Client: The target is an endonuclease VII domain-containing protein from Micrococcaceae: MDPLLAVRIRQRYGITAVEYAAMLLDQHNLCAVCEKLRPLHVDHCHITGKVRGLVCRPCNTGMGMFNDDADRLLAAAEYITYHKDMMD

My starting antibody Fv, numbered sequentially along each chain: VH: EVQLVESGGGLVQPGGSLRLSCATSGFPVSFESMSWVRQPPGKALEWLGFISGGRYSVTTEYSASVKGRFSISRDNSQSILYLQMNTLRAEDSATYYCARNGQFSLALAYWGQGTSVTVSS VL: DIVMTQSPSSLAVSAGEKVTMSCKSSQSLFHSKLGVNLLAWYQQKPGQSPKLLIYWASTRDSGVPDRFTGSGSGTDFTLTINGVQAEDLAVYYCKQFLNLDTFGGGTKLELK

The predicted pose of the binder on its target:
């Protein structure tokens, strides 16, 4: 890992470069949410500050727009599914 | 709290099949890599294989001793990990454990209590 | 397959003594991208499931007492218990997880 990146990650999220690299390996370099190969960011719980995993910007932003509210995200998924007007 | 509970062990004849279950709670079973490990009575631990975390990009790997005979799968909706064991042999008699990686470590940090399998005529 | 060799197979010590046990791998366990050795130590007390003690050769898992110390690199690794207690009666296993995990044969710790 780039030493400057490692310093920034530890300062911002309190995880070591090895911990970051272990998450990457465990996730096969894919976003933890959508599993697409994209640039990844460290995701953390806004309440506890604990690191959750590595996610792409669209998934991170999307969850943030729902205030990390799992019930709202589930409702949105159900809404989209119910109103599905195309073949899968 | 993370919990793992194995079940489905028992007595089976050589050449038979058996499916073990690992009921998981405290985490989505699809989010973490999980392994099966066995221990014959009075002998060392033996890692059997794993299934990777992820819903779409799932990989499995197996030890040479069981590759082709055993398979690992999961049911994400029920939060259950499975070990399908085919063509069983006497040397497969053991206590079988499921185990889960720690969040950052890639090491098996959480273990079930085990289920006993006996392969005997 | 990476072969893991533990020694001794068993040992007996008095409470309060320092214990060392060896784990050797048939090839280096160093992961160049992670920068650590992919070696873990497990404790298995009689009648119980294994418990993770040490990962990455020297990092204690959460809640593991500091009398347990992992050291070594490459192919040679050591678990040290500084001041053995009665509850440390167990078999200790090393495991590599660099490629297709393999356990060592175990070291059984007995109290005199």
């Amino acid at each position: 890992m780039d030493p400057l990146l490692a310093v920034r990650i530890r300062q911002r999220y309190g995880i070591t470069a090895v911990e970051y690299a272990a998450m990457l390996l465990d996730q096969h370099n894919l976003c933890a949410v959508c599993e697409k190969l994209r640039p990844l960011h460290v995701d953390h719980c806004h309440i506890t500050g604990k690191v959750r995993g590595l996610v792409c910007r669209p998934c991170n932003t999307g969850m943030g727009m729902f205030n990390d509210d799992a019930d709202r995200l589930l409702a949105a998924a159900e809404y989209i599914t119910y109103h599905k007007d195309m073949m899968d | 709290e993370v919990q793992l509970v194995e079940s489905g062990g028992g007595l089976v004849q050589p050449g038979g099949s058996l499916r073990l279950s690992c009921a998981t709670s405290g985490f989505p079973v699809s989010f973490e890599s999980m392994s099966w490990v066995r221990q014959p009575p009075g002998k060392a631990l033996e890692w059997l294989g794993f299934i990777s975390g992820g819903r779409y990009s799932v990989t499995t790997e197996y030890s040479a001793s069981v590759k082709g005979r055993f398979s690992i799968s999961r049911d994400n909706s029920q939060s259950i990990l499975y070990l399908q064991m085919n063509t069983l042999r006497a040397e497969d008699s053991a206590t079988y454990y499921c185990a889960r990686n720690g969040q950052f470590s890639l090491a098996l940090a959480y273990w079930g209590q085990g289920t006993s399998v006996t392969v005997s005529s | 397959d990476i072969v893991m060799t533990q020694s001794p197979s068993s040992l007996a010590v008095s409470a309060g003594e320092k214990v060392t046990m060896s784990c050797k791998s048939s090839q280096s366990l160093f992961h160049s991208k992670l920068g650590v050795n992919l070696l873990a130590w497990y404790q298995q007390k009689p009648g119980q499931s294994p418990k993770l003690l040490i990962y990455w050769a020297s990092t204690r898992d959460s809640g593991v007492p500091d009398r347990f110390t992992g050291s070594g690199s490459g192919t040679d690794f050591t678990l040290t218990i500084n001041g053995v207690q009665a509850e440390d009666l167990a078999v200790y296993y090393c495991k590599q997880f660099l490629n297709l995990d393999t356990f060592g044969g175990g070291t059984k710790l007995e109290l005199k």

Consultant: Every structure and outcome here is a model's prediction, with no assay behind it.

Client: Before I order VH Ser52Thr with VL His31Met, Leu34Ile and Val36Tyr, do they hurt binding? Ser52 and His31 graze the target, Leu34 packs against target Ala21, Ala22 and Leu25, and Val36 against target Val18.

Consultant: Yes, predicted binding suffers badly, and no reliable pose emerges. Tyrosine may be too bulky beside target Val18, but no edit is isolated.

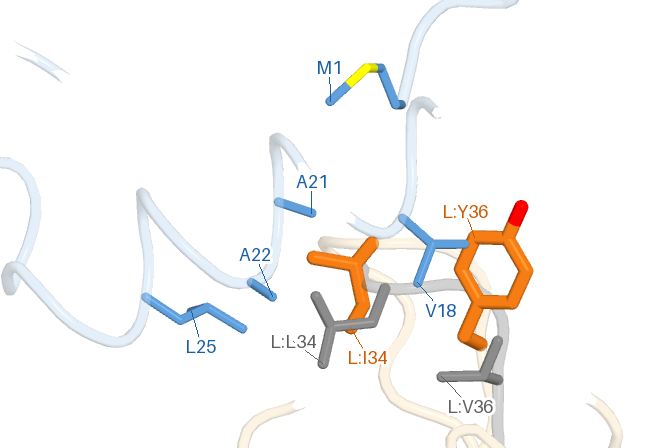
VL Leu34Ile and Val36Tyr near target Val18, Ala21, Ala22 and Leu25, with old side chains gray, new ones orange and target residues blue. In every panel, a dashed line is a polar contact in that particular model; a bond that most other predictions lack is treated as absent in the text.

Client: Evaluate VH Gln103Pro and Leu106Ile with VL Asp61Gln and Leu100Gly. Gln103 hydrogen-bonds to target Val51's backbone, Leu106 rests on target Ala22 and Asp26, and the VL pair makes no steady contact.

Consultant: They probably underperform the parent by far, with no dependable pose. Proline could distort CDR-H3.

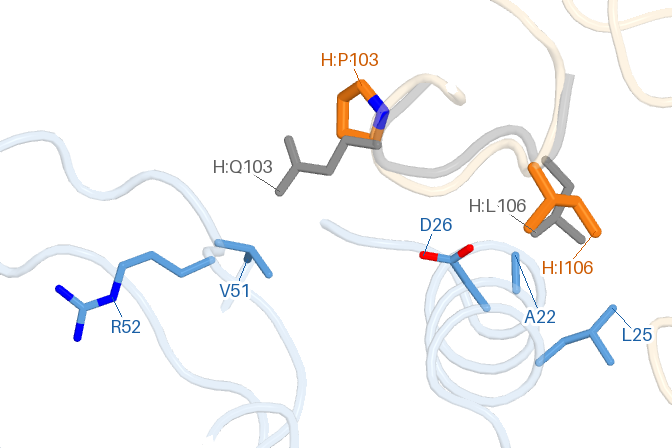
VH Leu106Ile and Gln103Pro near target Ala22, Asp26 and Val51.

Client: Do VH Gly53Arg and Arg55Tyr, in CDR-H2, make a stronger partner? Gly53 has no steady contact; Arg55 hydrogen-bonds to target Val33's backbone and, through its own backbone, to target Glu35.

Consultant: Yes, a stronger one is predicted, and this becomes the parent. Arg53 packs against target Asp26 and Gln27 and forms a salt bridge with Asp26, while Tyr55 keeps only the Glu35 bond. Pairing those opposite charges likely drives the gain.

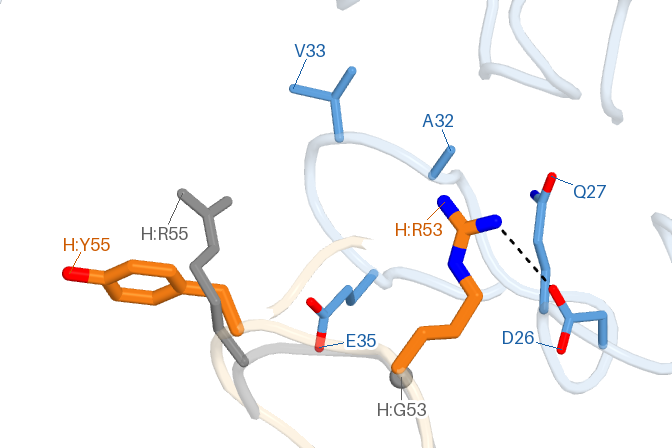
VH Arg55Tyr and Gly53Arg near target Asp26, Gln27, Val33 and Glu35.

Client: Do VH Glu32Phe and Gln103Phe hurt? Glu32 sits near the like-charged target Asp26, and Gln103 bonds to target Val51's backbone.

Consultant: No, they help predicted binding, and both carry forward. Phe32 has no steady contact, while Phe103 packs against target Met23, Val51 and Arg52. Relieved repulsion and new aromatic packing plausibly outweigh the losses, which include VH Ser33's bond to Asp26 and VH Phe104's contact with Val51.

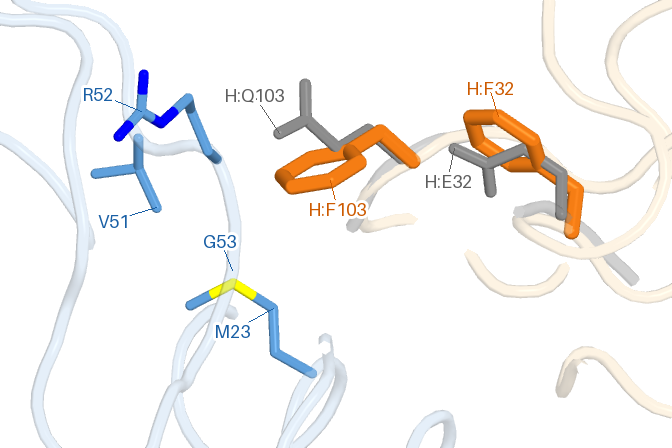
VH Gln103Phe and Glu32Phe, with target Met23, Val51 and Arg52.

Client: Evaluate VH Gly54Asn, Tyr56Thr and Phe103Leu with VL Leu34Val. Gly54 brushes target Glu35, Tyr56 packs on and backbone-bonds to it, Phe103 covers the target's Met23 patch, and Leu34 its Ala21 patch.

Consultant: They probably fall far below the parent. Asn54 and Thr56 add hydrogen bonds to target His28 and Glu35, respectively, but Leu103 hardly reaches its patch and Val34 loses Ala21. The bonds apparently cannot replace the packing.

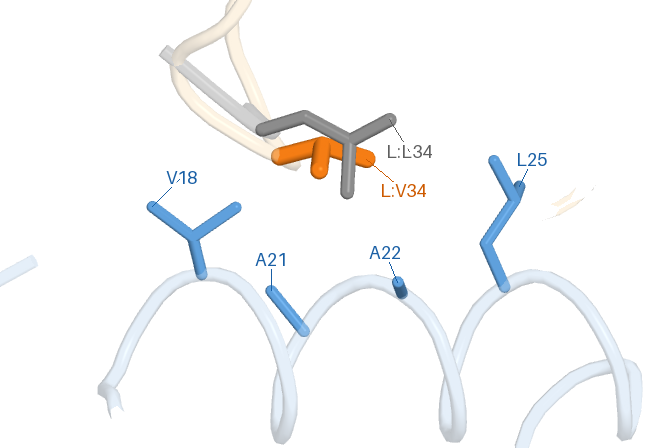
VL Leu34Val near target Ala21, Ala22 and Leu25.

Client: Do VH Arg53Asn, Tyr56Lys and Leu106Asn with VL His31Arg make a stronger partner? The old residues touch target Asp26, Glu35, Ala22 and, faintly, Leu25, respectively.

Consultant: No, a much weaker one is predicted, without a credible pose. Asparagine cannot form the salt bridge and probably suits Leu106's partly nonpolar site poorly.

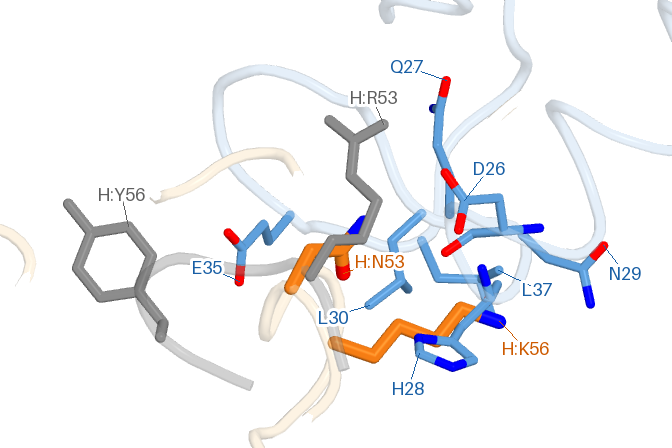
VH Tyr56Lys and Arg53Asn, laid onto the parent's pose, near target Asp26, Gln27 and Glu35.

Client: Do VH Tyr55Phe, Ser57Trp, Phe103Met and Leu106Met hurt? Tyr55 and Ser57 backbone-bond to target Glu35; Phe103 covers target Met23, Val51 and Arg52; Leu106 meets target Ala22 and Asp26.

Consultant: Yes, modelled binding suffers. Both backbone bonds survive and Trp57 reaches target Leu30, but Met103 keeps only Arg52. Met106 trades Asp26 for target Leu25, which VL Leu34 loses. Flexible methionine may cover less of the patch than a ring.

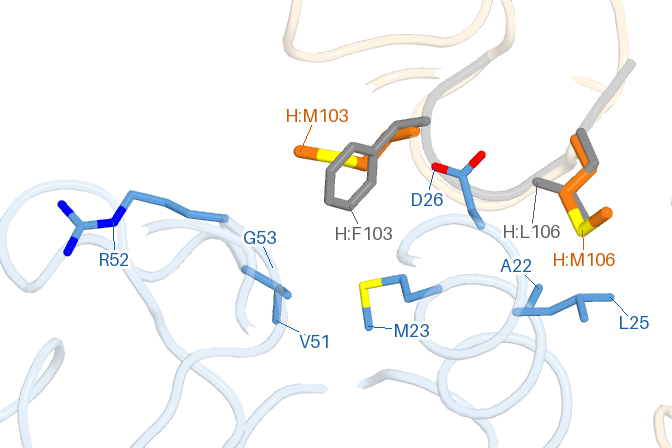
VH Phe103Met and Leu106Met near target Ala22, Met23, Leu25 and Arg52.

Client: Evaluate VH Tyr55Val and Phe103Tyr, changing a backbone partner of target Glu35 and the ring on target Met23, Val51 and Arg52.

Consultant: They probably underperform the parent. Val55 keeps its bond. Tyr103 hydrogen-bonds to the target backbone from Val51 to Gly53 but packs only on Arg52, and VL Leu34 loses target Leu25. The hydroxyl may draw the ring off Met23.

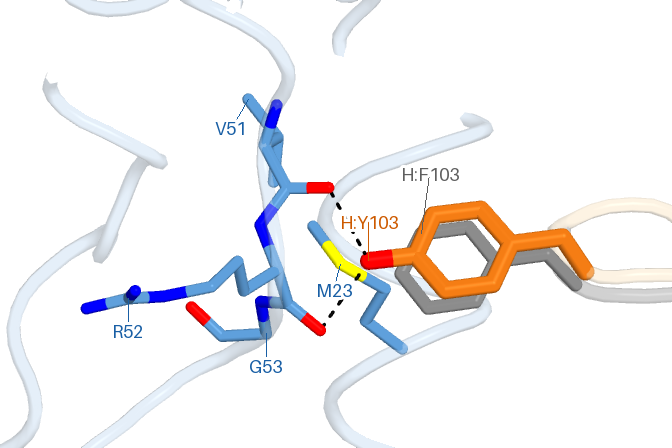
VH Phe103Tyr near target Met23, Val51, Arg52 and Gly53.

Client: Do VH Gly54Asp, Tyr56Phe, Phe103Leu and Phe104Met make a stronger partner? Gly54 and Tyr56 adjoin target Glu35, both phenylalanines touch target Met23, and Phe104 also meets target Ile15 and Glu19.

Consultant: No, a far weaker one is expected, with no trustworthy pose. Both CDR-H3 rings disappear, and Asp54 might repel Glu35.

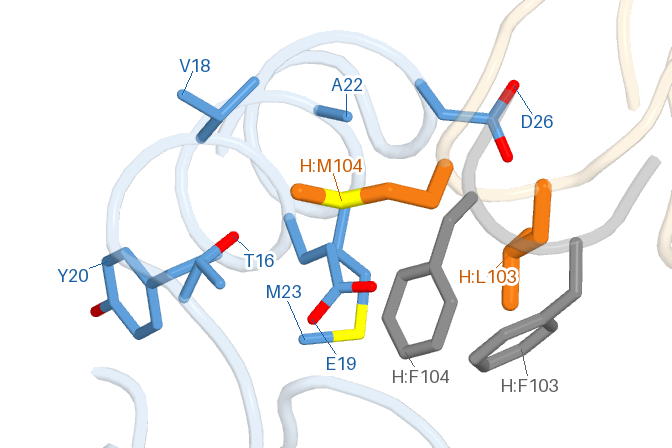
VH Phe104Met and Phe103Leu, laid onto the parent's pose, near target Glu19 and Met23.

Client: Do VH Arg53Tyr, Ser57Met and Phe104Leu with VL Leu34Pro hurt? The old residues engage target Asp26, Glu35, Met23 and Leu25, respectively, among others.

Consultant: Yes, predicted binding drops sharply and the pose is uncertain. Losing the salt bridge while shrinking two hydrophobic side chains is a plausible cause.

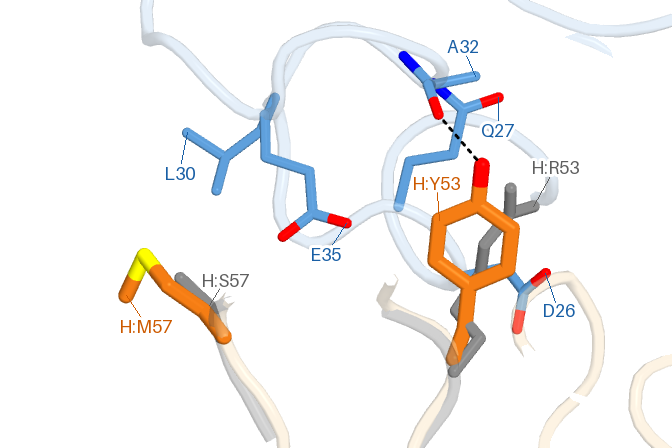
VH Arg53Tyr and Ser57Met near target Asp26, Gln27 and Glu35.

Client: Evaluate VH Arg53Lys and Phe103Arg, replacing the salt-bridge partner of target Asp26 and the ring on target Met23, Val51 and Arg52.

Consultant: They probably trail the parent by far. Lys53 preserves the bridge and packing, whereas Arg103 only skims Val51 and Arg52. Suspicion falls on Arg103, a positive charge beside another.

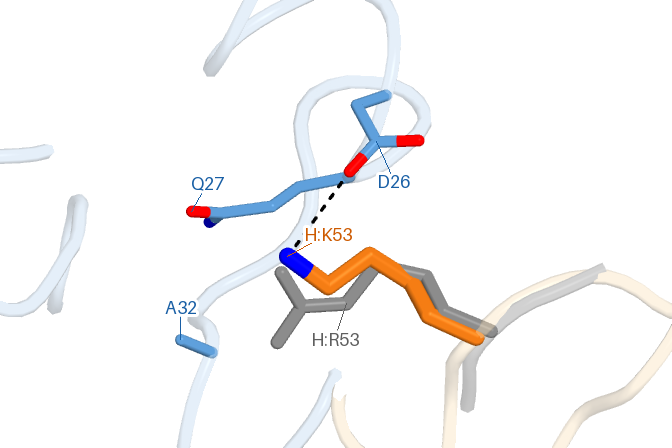
VH Arg53Lys near target Asp26 and Gln27.

Client: Do VH Pro28Ala, Ser33Asn and Ser57Gly with VL Phe97Tyr make a stronger partner? Ser33 grazes target Asp26, Ser57 backbone-bonds to target Glu35, and the others have no steady contact.

Consultant: Yes, a stronger one is predicted, so all four join the parent. Ala28 and Tyr97 still lack steady contacts, and Asn33 and Gly57 only brush the target, but VH Tyr56 gains packing on target Cys34. Glycine may let the loop settle, though the contacts explain little.

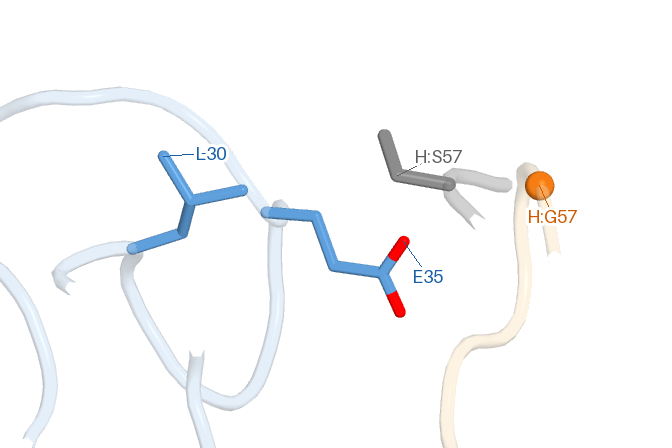
VH Ser57Gly near target Leu30 and Glu35.

Client: Do VH Tyr56Met and VL Val36Leu hurt? Tyr56 lies against target Cys34 and Glu35, and Val36 against target Val18.

Consultant: Yes, predicted binding suffers greatly. Leu36 still meets Val18, and VH Gly57 gains a backbone bond to Glu35, but Met56 keeps its backbone bond without the packing. The missing ring probably matters.

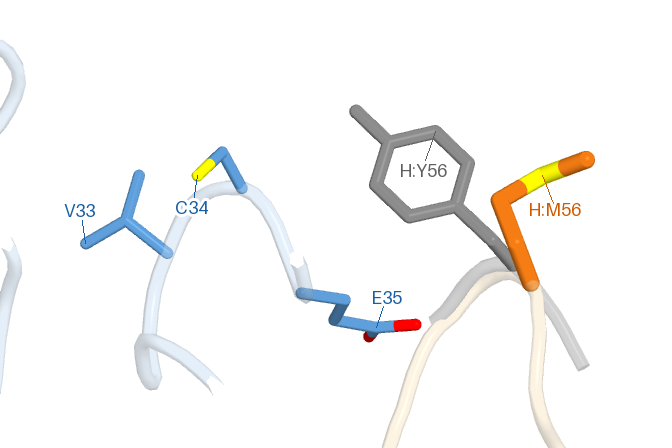
VH Tyr56Met near target Cys34 and Glu35.

Client: Evaluate VH Arg53Gln, Gly54Glu, Tyr56Phe and Gly57Gln. Arg53 pairs with target Asp26, Tyr56 covers target Cys34 and Glu35, and both glycines skim Glu35.

Consultant: They probably do far worse than the parent, and no convincing pose appears. Swapping a positive charge for a nearby negative one likely suits this acidic surface poorly.

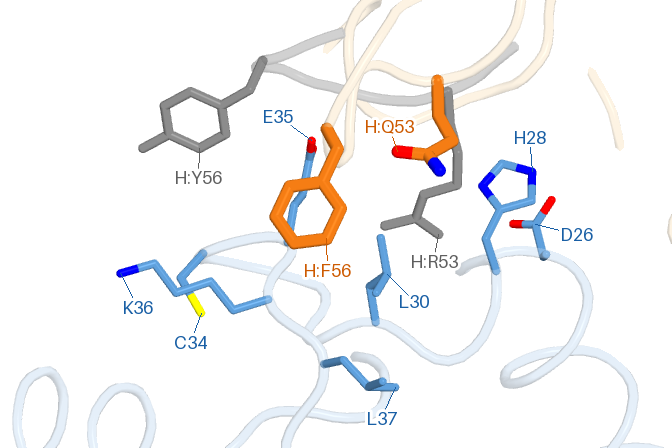
VH Tyr56Phe and Arg53Gln, laid onto the parent's pose, near target Asp26, Cys34 and Glu35.

Client: Do VH Tyr56His and VL Trp56Val make a stronger partner? Tyr56 rests on target Cys34 and Glu35, and Trp56 on target Val18.

Consultant: No, a much weaker one is predicted. His56 retains just the backbone bond, Val56 loses steady contact, and VH Phe104 loses target Ile15. Both replacements seem too small.

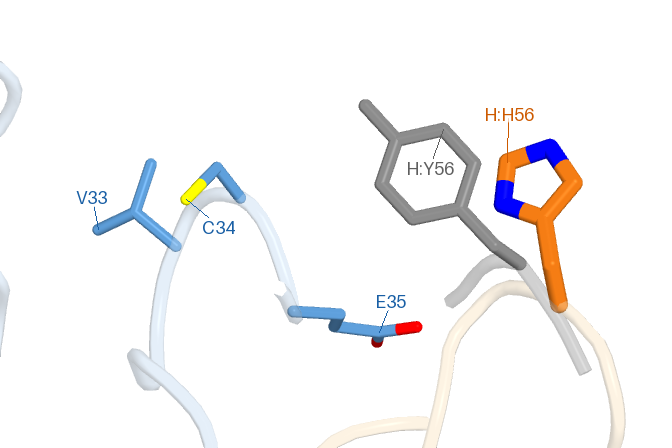
VH Tyr56His near target Cys34 and Glu35.

Client: Do VH Tyr56Met and VL Leu34Tyr hurt? Tyr56 covers target Cys34 and Glu35; Leu34 covers target Ala21, Ala22 and Leu25.

Consultant: Yes, modelled binding falls steeply. Met56 holds Glu35 but loses Cys34, Tyr34 exchanges Ala22 for target Leu24, and VH Phe104 loses target Ile15. Despite small gains elsewhere, the altered packing seems to fit less well.

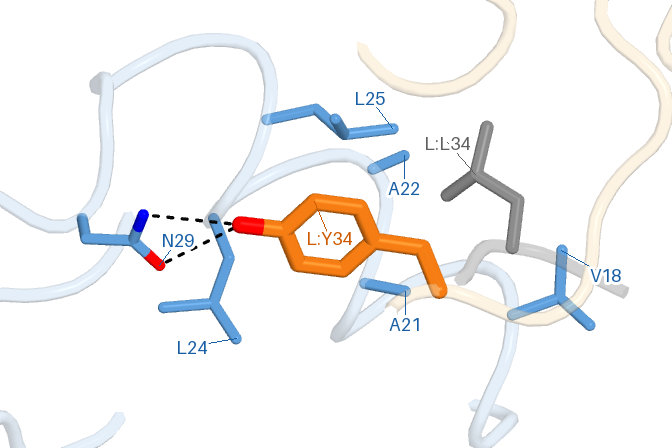
VL Leu34Tyr near target Ala21, Ala22, Leu24 and Leu25.

Client: Which design is best overall?

Consultant: The one with VH Pro28Ala, Glu32Phe, Ser33Asn, Gly53Arg, Arg55Tyr, Ser57Gly and Gln103Phe plus VL Phe97Tyr. It is predicted to bind far better than the start, with moderate confidence in the interface.

Its sequence: VH: EVQLVESGGGLVQPGGSLRLSCATSGFAVSFFNMSWVRQPPGKALEWLGFISRGYYGVTTEYSASVKGRFSISRDNSQSILYLQMNTLRAEDSATYYCARNGFFSLALAYWGQGTSVTVSS VL: DIVMTQSPSSLAVSAGEKVTMSCKSSQSLFHSKLGVNLLAWYQQKPGQSPKLLIYWASTRDSGVPDRFTGSGSGTDFTLTINGVQAEDLAVYYCKQYLNLDTFGGGTKLELK

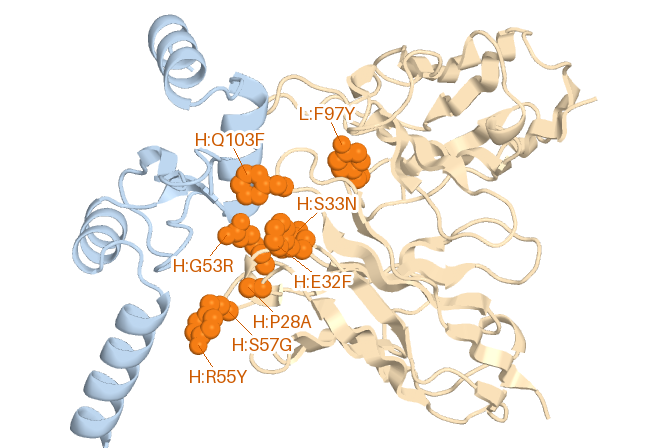
The final complex, target pale blue and binder pale orange, with side chains that differ from the start as orange spheres.

Client: What does this target want from a binder?

Consultant: The predictions favor hydrophobic cover along the target helix from Val18 to Asp26: VL Val36 and Trp56 on Val18, VL Leu34 and VH Leu106 around Ala22, and VH Phe103 and Phe104 on Met23, with Phe103 also reaching target Arg52. They favor a positive charge at VH 53 facing target Asp26, backbone bonds from VH 55 and 56 to target Glu35, and VH Tyr56 against target Cys34.

Since edits always come in groups, individual credit is inferred. Still, the predictions argue against acidic residues near target Asp26 or Glu35, a positive charge at VH 103, shrinking the aromatic contacts, and trading packing for extra hydrogen bonds.